# Reshaping a minibinder against an archaeal THUMP domain-containing protein

An isoleucine sits on a strand of our target, an archaeal THUMP domain-containing protein, offering a greasy surface between a glutamate and an arginine. What should a 64-residue minibinder set against such a site?

The target: MIKVFYFKNRNELKNFLESLKNKFLKGEGEFIYRISGNKLLLFYNGEIEGGNIAYVINKIEEIPELLKDYEFKSFAVRSKRNNSMEDNRIVGKMIKEKMGKIVDLENPDIKVILDDIDGLTIFFIK

The starting binder: QEFSKEFPIFYYPGDIKIAIRKEGSDWFARVNDDEFSVNTDQEEFVEILFEKYKEVREKIEAAQ

Predicted complex (target, then binder):
């Protein structure tokens, strides 16, 4: 499983990470992680509460196939990457055209969120 | 922004470094000095990655 976590500050991130370390010292699973600012990218086995289930991608064209099993009618793309307006336009066009979904910027069924985490491109839904 | 082919992931328990890169469906990883690649989905890659980690950890422990 891969999750991304966004924290308000570094202390909250550190506290969460220490709680995971303590939990997993008891043999309840394994994890690896990367910190980028107040963001935590987590690869793990076991049970971890919270965060956002993330998908690592190389190209944005991978997104429609990764969304195919999700039930939704409407969506909005909210990229956190530096070129967010272009991401929103291109990814929004692909989901609309390839999946027949409706763009709704105000009240979507799901939000598709892209981010770059220290050399890895990810997306998740909310 | 420059994309790194490699980034260390510090991992608990133990001080084993892991670097990960994806190209399409190809996953590339290095666990300390052991490199591998696999063409698979993300869930299977994560399982393979942790299997490789356990192998490397066991080699380190056996060398002590």
């Amino acid at each position: 499983m891969i999750k991304v976590f966004y924290f308000k500050n570094r202390n909250e991130l550190k506290n969460f990470l220490e709680s995971l370390k303590n939990k997993f010292l008891k043999g309840e699973g394994e994890f690896i992680y990367r910190i980028s600012g107040n963001k935590l990218l987590l690869f793990y086995n076991g049970e971890i509460e919270g965060g956002n289930i993330a998908y690592v991608i190389n190209k944005i064209e991978e997104i429609p196939e990764l969304l195919k099993d999700y039930e939704f009618k409407s969506f909005a793309v909210r990229s956190k990457r530096n070129n967010s307006m272009e991401d929103n336009r291109i990814v929004g066009k692909m989901i609309k055209e390839k999946m027949g979904k409706i763009v709704d910027l105000e009240n979507p069924d799901i939000k598709v969120i892209l981010d770059d985490i220290d050399g890895l491109t990810i997306f998740f839904i909310k | 922004q420059e994309f790194s082919k490699e980034f260390p992931i510090f991992y608990y328990p133990g001080d084993i470094k892991i670097a990960i890169r994806k190209e399409g469906s190809d996953w590339f990883a290095r666990v300390n000095d052991d490199e591998f690649s696999v063409n698979t989905d993300q869930e299977e890659f994560v399982e393979i990655l942790f299997e490789k980690y356990k192998e490397v950890r066991e080699k380190i422990e056996a060398a002590q």

That isoleucine is the target's Ile32, flanked by Glu30 and Arg34. All structures here are computed, and every effect on binding is a judgement drawn from a predicted interface, never a measurement. Each trial makes several replacements in the template, the best binder up to that point, so credit or blame can rarely go to a single one.

## Trp27 to Arg, Gln42 to Tyr, Phe45 to Met

Is this version a better binder than the template? No, it is predicted to be far poorer, and no reliable arrangement of the complex emerges.

In the template, strand residue Trp27 rests against the target's Val56. On the helix, Phe45 grazes the target's Phe43, while Gln42 lies against the target's Ile2 and Tyr55 and hydrogen-bonds to the backbone of Ala54 and Val56. Tyrosine probably cannot copy that amide's geometry, and arginine is a poor substitute for a greasy ring.

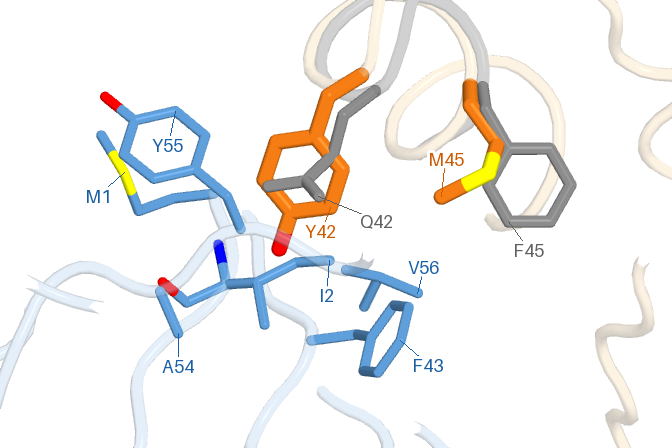
Gln42 to Tyr and Phe45 to Met, overlaid on the template's pose near target Ile2, Phe43, Tyr55 and Val56, with old side chains gray, new ones orange and target residues blue. Here and below, any dashes link polar atoms that lie close in one sampled model; the text counts only contacts that most of the models share.

## Tyr11 to Arg, Lys22 to His, Leu49 to Met

Do these replacements weaken or strengthen the association? The prediction is neither, so the template stands.

Strand residue 22 gives up its salt bridge to the target's Glu62 but hydrogen-bonds to Val56 and Asn58. Loop residue 11, previously unengaged, pairs its new charge with the target's Glu30, and Met49 on the helix settles against the target's Ile32. Gains and losses may simply cancel.

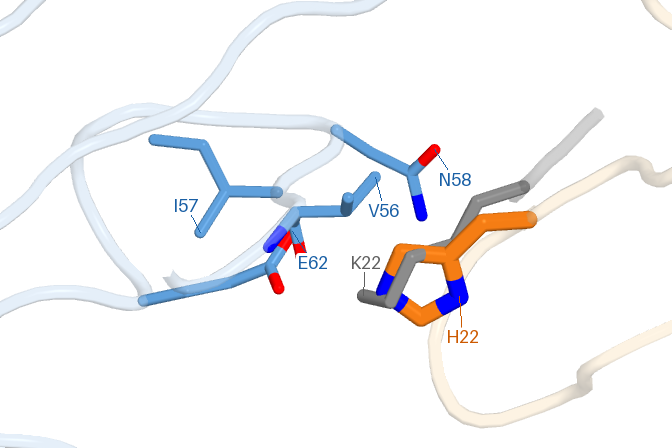
Lys22 to His beside target Val56, Ile57, Asn58 and Glu62.

## Tyr11 to Pro, Ile18 to His, Phe45 to Leu

Is this a gain or a loss for binding? Seemingly a loss, by the prediction, and we set it aside.

Pro11 finds the target's Phe24, while Leu45 loses a faint touch on the target's Phe43. Strand residue 18 still meets the target's Ile32, but a polar histidine plausibly suits that hydrocarbon less well than isoleucine does.

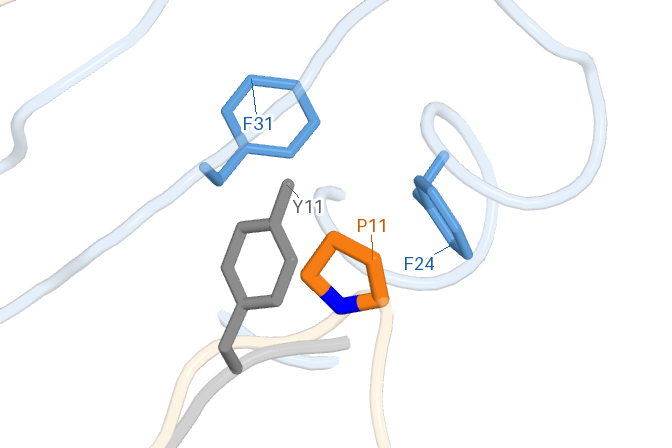
Tyr11 to Pro near target Phe24 and Phe31, with the old binder overlaid on the new pose.

## Phe7 to Trp, Gly24 to Arg, Leu49 to Tyr

Does this undermine what the template does well? Yes, predicted binding falls sharply.

On the first strand, Trp7 loses phenylalanine's contact with the target's Arg34. Loop residue 24 still only brushes the target's Asn58 and Glu62, and Tyr49 reaches the target's Ile32. These contacts hardly explain so large a fall, though every replacement adds bulk and might strain the fit.

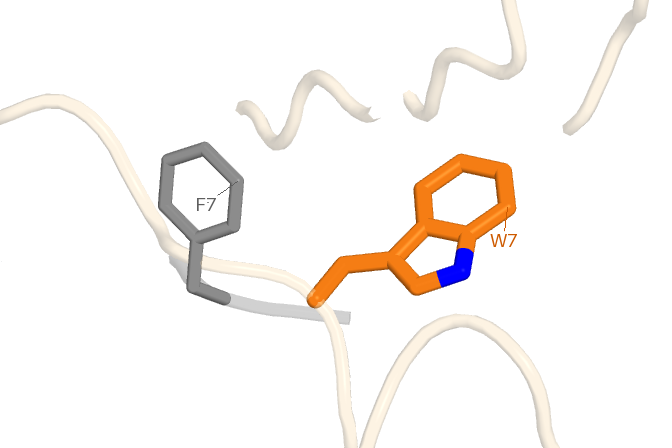
Phe7 to Trp, with the old binder overlaid on the new pose and no target residue near enough to draw.

## Tyr11 to Val, Lys22 to Ser, Val46 to Phe

Would this make a better binder? No, a much poorer one is expected, with no dependable placement on the target.

Tyr11 has no lasting contact to lose, and serine is too short to replace Lys22 against the target's Val56 and Glu62. The Glu62 salt bridge has already proved dispensable, so suspicion also falls on helix position 46, where a ring may not fit valine's space against the target's Ile2.

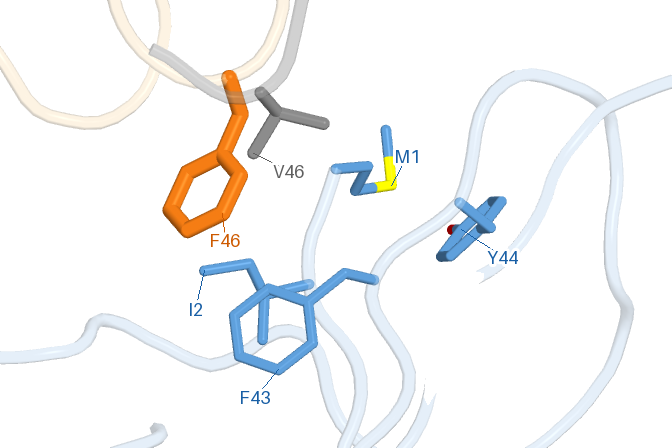
Val46 to Phe beside target Met1, Ile2, Phe43 and Tyr44.

## Ile9 to Phe, Tyr12 to Phe, Lys54 to Arg

Does the association weaken or strengthen here? Neither, as modelled, and we keep the template.

In the loop, Phe9 extends from the target's Ile32 to Tyr33, Arg34, Leu41 and Phe43, while Phe12 trades the target's Leu25 for Lys21, Phe24, Phe31 and Tyr33. On the helix, Arg54 takes over from Arg57 the salt bridge to the target's Glu30. Broader contact alone need not improve a prediction.

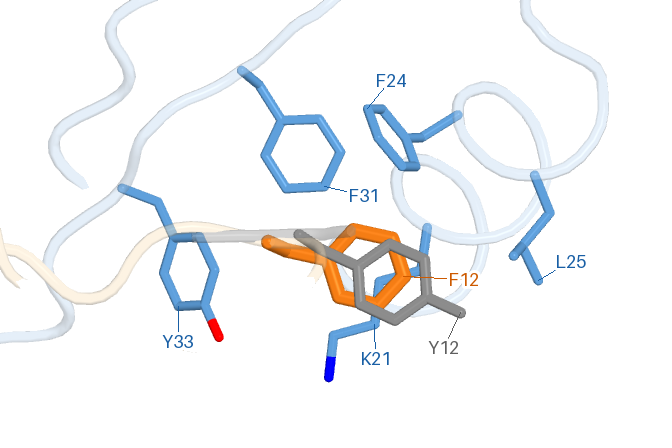
Tyr12 to Phe among target Lys21, Phe24, Leu25, Phe31 and Tyr33.

## Gln42 to Phe, Leu49 to Val, Phe50 to Trp

Should we expect a gain or a loss from reworking the helix? A heavy loss is predicted, and the binder finds no convincing position.

The template's Phe50 nestles among the target's Glu30, Phe31, Ile32, Phe43 and Tyr44, where tryptophan may be too large. Phe42 cannot make glutamine's hydrogen bonds, and Val49 shortens a side chain that only just reaches the target.

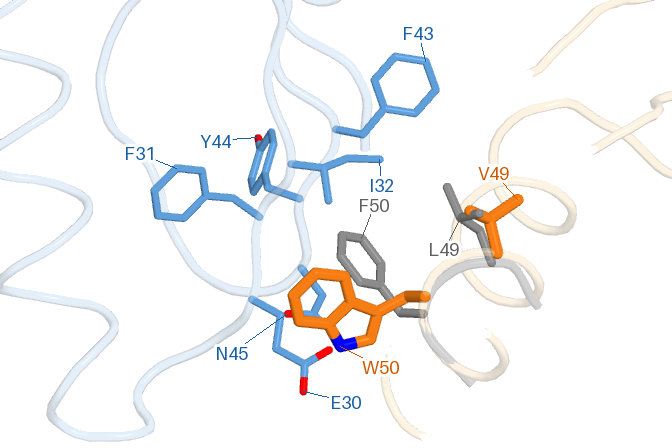
Phe50 to Trp and Leu49 to Val, overlaid on the template's pose near target Phe31, Ile32, Phe43 and Tyr44.

## Phe7 to Glu, Tyr12 to Phe, Ile20 to Leu

Do these replacements undercut the template? No, the variant keeps pace in the prediction, without displacing it.

Glu7 lets go of the target's Arg34, and Phe12 of the target's Leu25, suggesting that neither contact is essential. Strand residue 20 stays against the target's Phe43, as we might expect of a swap between similar hydrocarbons.

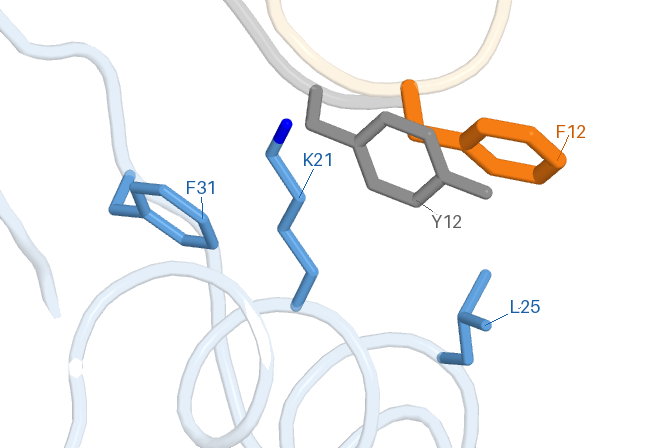
Tyr12 to Phe near target Lys21, Leu25 and Phe31.

## Phe3 to Leu, Phe7 to Val, Glu23 to Thr

Is this the better binder? No, the two are predicted to be on a par, and the template stays.

Strand residue 3 remains unengaged, Val7 drops the contact with the target's Arg34, and residue 23 still skims the target's Asn58. The binder's Phe10 and Pro13 pick up the target's Ile32 and Phe31 respectively. So far, the first strand seems to contribute little.

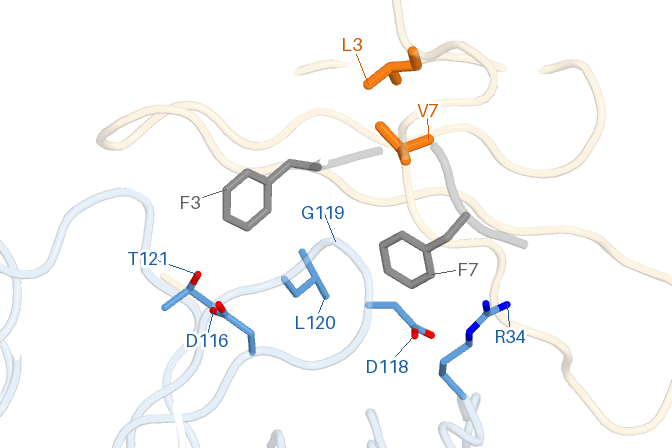
Phe7 to Val and Phe3 to Leu near target Arg34, Asp118 and Leu120.

## Phe3 to Ile, Phe7 to Met, Gln42 to Arg

Will this weaken or strengthen the association? It is computed to weaken it greatly, leaving no trustworthy complex.

Positions 3 and 7 have just tolerated other hydrophobic side chains, which points toward position 42. Arginine can donate hydrogen bonds, but it is longer than glutamine and charged, and probably misfits the niche by the target's Ala54 and Val56.

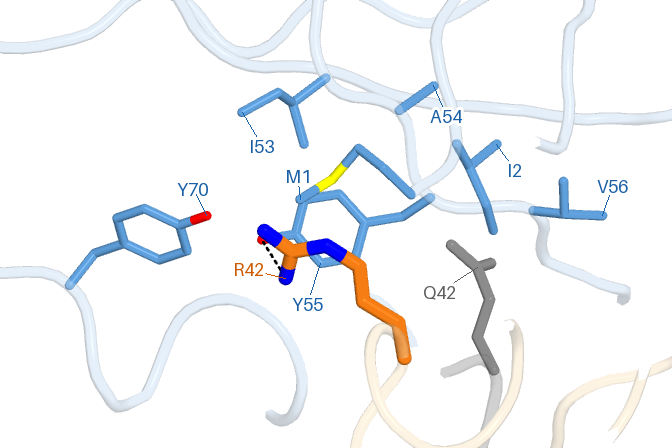
Gln42 to Arg among target Ile2, Ala54, Tyr55 and Val56.

## Phe3 to Met, Phe45 to Gln, Phe50 to Trp

Does binding gain or lose? It loses badly in the prediction, again without a credible docking.

The template's Phe3 makes no lasting contact, and its Phe45 only grazes the target's Phe43, though that ring might support the binder's own fold. Trp50 appears in another collapse, consistent with a snug space by the target's Ile32 and Phe43.

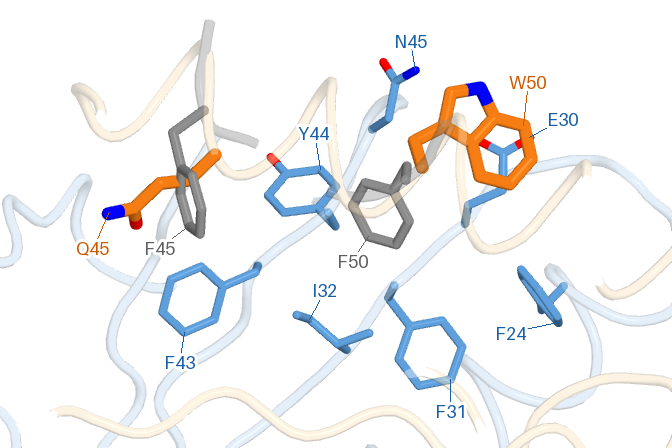
Phe50 to Trp and Phe45 to Gln near target Phe31, Ile32, Phe43 and Tyr44.

## Lys5 to Leu, Phe10 to Pro, Lys54 to Arg

Does this undermine the template's strengths? No, it builds on them with a large predicted gain and becomes the new template.

The binder repositions. Where Lys5 has no lasting partner, Leu5 lies against the target's Ile32, Tyr33 and Phe43, and the unchanged Phe3 now reaches the target's Arg34, Leu41 and Ile117. Pro10 gives up a faint touch on the target's Tyr33, and Arg54 again relieves Arg57 at the target's Glu30.

Since Arg54 has also appeared in a neutral trial, the likelier cause is leucine anchoring the strand on a greasy patch, perhaps with proline shaping the loop.

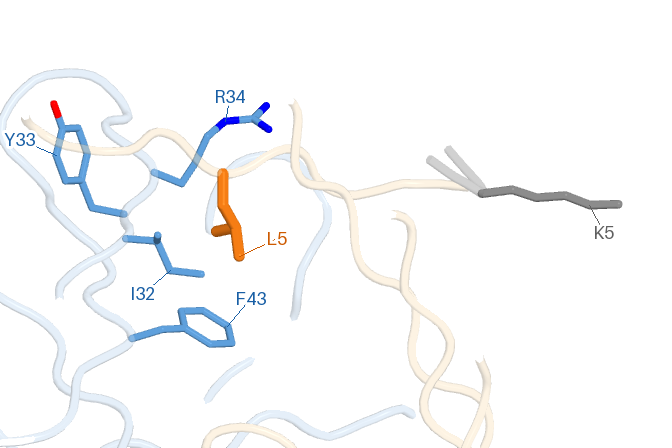
Lys5 to Leu beside target Ile32, Tyr33, Arg34 and Phe43, with the old binder overlaid on the new pose.

## Phe7 to Leu, Pro8 to Phe, Val38 to Ala

Is this version better than the new template? No, it is modelled as a poorer binder, and we discard it.

Leu7 keeps the target's Ile32, which residue 7 now faces, and adds Phe43. Phe8 forms a backbone hydrogen bond with the target's Tyr33 but loses proline's contact with Phe31. The binder's Ser4, Leu5 and Ile9 also shed contacts, so the strand may be seated less well. Strand residue 38 stays clear of the target, so any effect there is probably indirect.

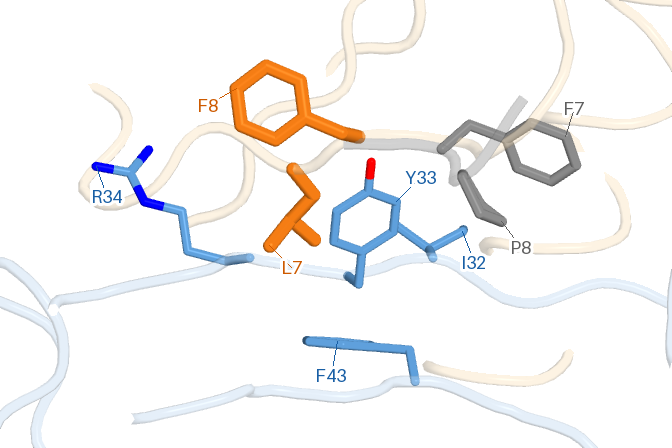
Pro8 to Phe and Phe7 to Leu near target Ile32, Tyr33, Arg34 and Phe43, with the old binder overlaid on the new pose.

## Pro8 to Phe, Ile18 to Val, Tyr53 to Ala

Does this combination weaken or strengthen the association? It strengthens it, by the prediction, and becomes the template.

This time Phe8 lies against the target's Lys21, Leu25 and Phe31 and pairs backbones with Phe31. Unlike proline, it has a backbone NH to offer a neighbouring strand. Val18 retains the target's Ile32, and helix residue 53 has no lasting contact before or after.

The binder's Ser4, Leu5 and Ile9 shed the same contacts as in the previous trial, so those losses cannot alone explain that setback. Where Phe8 lands, and with which companions, seems to matter more.

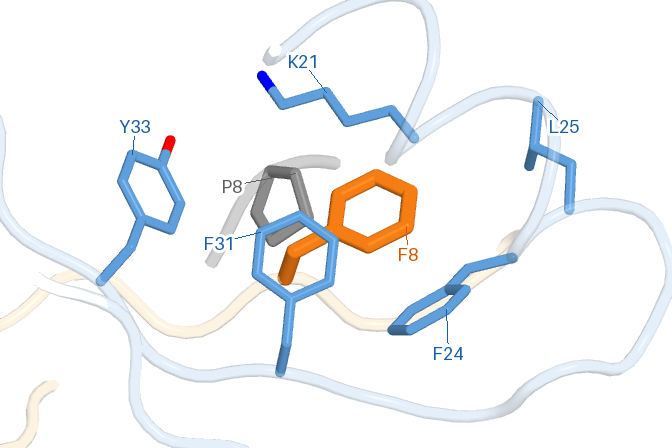
Pro8 to Phe among target Lys21, Phe24, Leu25, Phe31 and Tyr33.

## Leu5 to His, Phe7 to Tyr, Arg57 to Tyr

Is this variant a gain or a loss? Seemingly a steep loss in predicted binding.

The binder slides. His5 leaves the target's Ile32 and Phe43 for Arg34 and Asp118, Tyr7 moves toward the target's Tyr33 and Arg34, and Phe3 loses its hold. Helix residue 57 forfeits the salt bridge to the target's Glu30 that it makes in this template. A polar residue 5 plausibly unseats the strand.

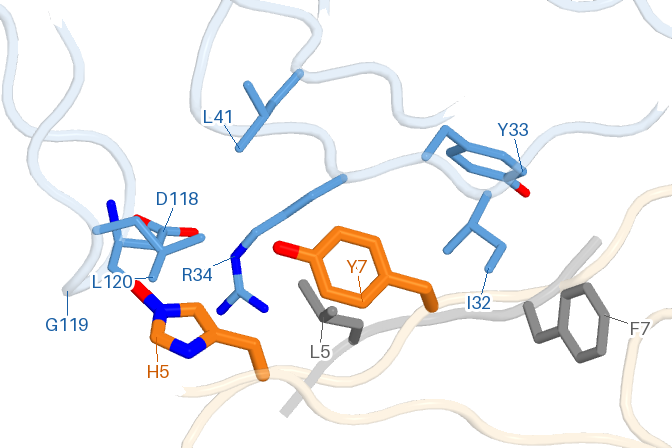
Leu5 to His and Phe7 to Tyr near target Ile32, Tyr33, Arg34 and Asp118, with the old binder overlaid on the new pose.

## Glu6 to Gly, Phe8 to Lys, Gln42 to Lys

Does this erode what the template achieves? Yes, severely in the prediction, which yields no settled complex.

The template's Glu6 pairs backbones with the target's Tyr33, and flexible glycine may loosen that pairing. Lys8 would bring charge to the target's Leu25 and Phe31, beside the like-charged Lys21. Lys42 removes the amide that bonds to the target's backbone. Any of these could be responsible.

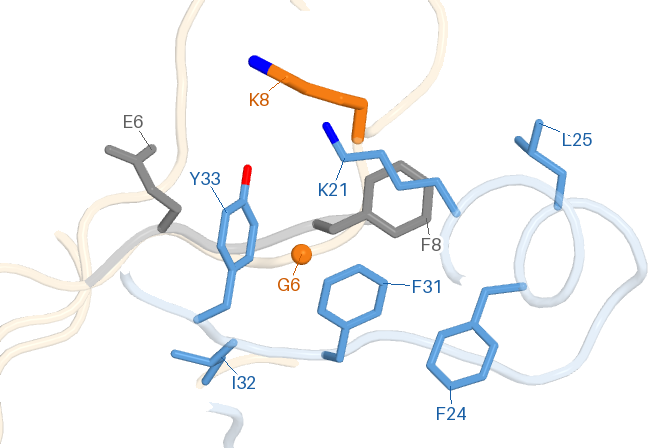
Phe8 to Lys and Glu6 to Gly, overlaid on the template's pose near target Lys21, Leu25, Phe31 and Tyr33.

## Phe7 to Leu, Asp15 to Asn, Lys17 to Pro

Do we have a better binder here? Yes, by the prediction, and it becomes the template.

Leu7 keeps phenylalanine's contacts with the target's Glu30 and Ile32. Nearby, Leu5 adds the target's Tyr33 and Arg34, and Glu6 gains a hydrogen bond to Tyr33, although Pro10 loses the target's Glu30. Asn15 in the loop and Pro17 on the second strand stay unengaged, like their predecessors. The strand may sit more snugly, but Leu7 has also appeared in a loss, so context probably matters.

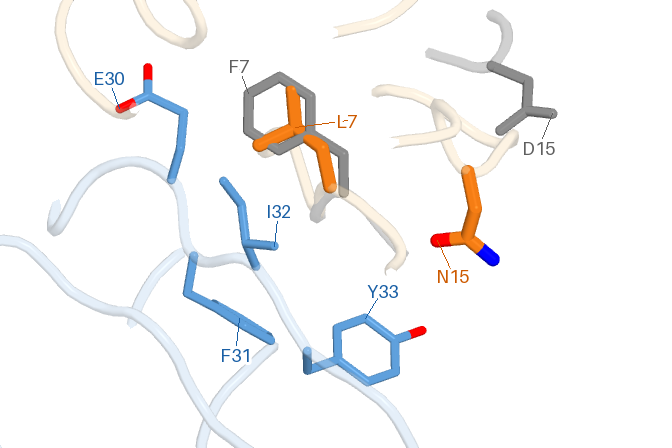
Phe7 to Leu and Asp15 to Asn, with target Glu30, Phe31, Ile32 and Tyr33.

## Leu5 to Lys, Leu7 to Phe, Phe8 to Pro

Does restoring these starting residues weaken or strengthen the association? It is predicted to weaken it drastically, and the template stands.

The binder moves, and residues 5, 7 and 8 all lose their hold on the target's strand around Ile32, including the backbone pairing with Phe31. Phe3 disengages too, and a new contact from Ile9 to the target's Ile32 does not compensate. These positions appear to seat the strand together.

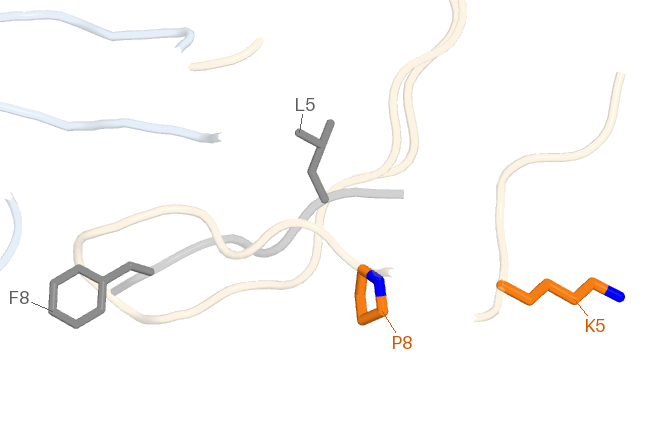
Phe8 to Pro and Leu5 to Lys, with the old binder overlaid on the new pose and no target residue near enough to draw.

## What this target wants from a binder

The best design carries Lys5 to Leu, Phe7 to Leu, Pro8 to Phe, Phe10 to Pro, Asp15 to Asn, Lys17 to Pro, Ile18 to Val, Tyr53 to Ala and Lys54 to Arg. It is predicted to bind far better than the start, with a confidently modelled interface.

Its sequence: QEFSLELFIPYYPGNIPVAIRKEGSDWFARVNDDEFSVNTDQEEFVEILFEKAREVREKIEAAQ

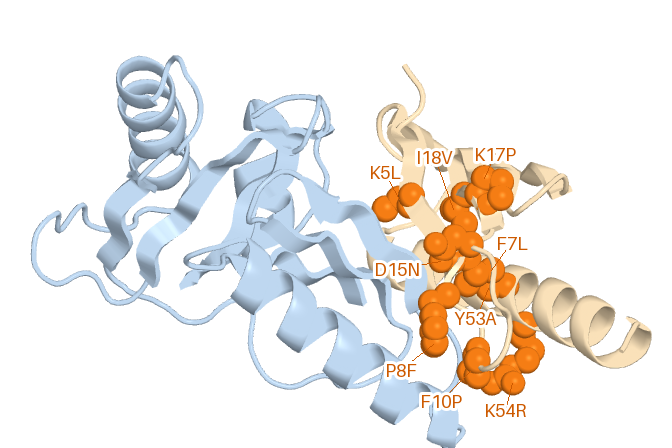
The whole final complex, with the target pale blue, the binder pale orange and side chains that differ from the start as orange spheres.

The predictions favor a binder strand whose backbone pairs, through residues 6 and 8, with the target's Tyr33 and Phe31. Its side chains should be hydrophobic where they face in: Phe3 toward the target's Leu41 and Ile117, Leu5 and Leu7 over Ile32, and Phe8 against Phe24, Leu25 and Phe31. Behind that strand, aliphatic residues at binder positions 18, 20 and 49 cover the target's Ile32 and Phe43.

On the helix, they favor keeping Gln42 for its hydrogen bonds to the target's backbone, a compact Val46 against the target's Ile2, Phe50 in its snug space, and arginines at 54 and 57 facing the target's Glu30.

They disfavor polar or charged residues at binder positions 5 and 8, larger rings at 46 and 50, and every replacement tried for Gln42 or Phe45, although each of these warnings rests on replacements made in combination.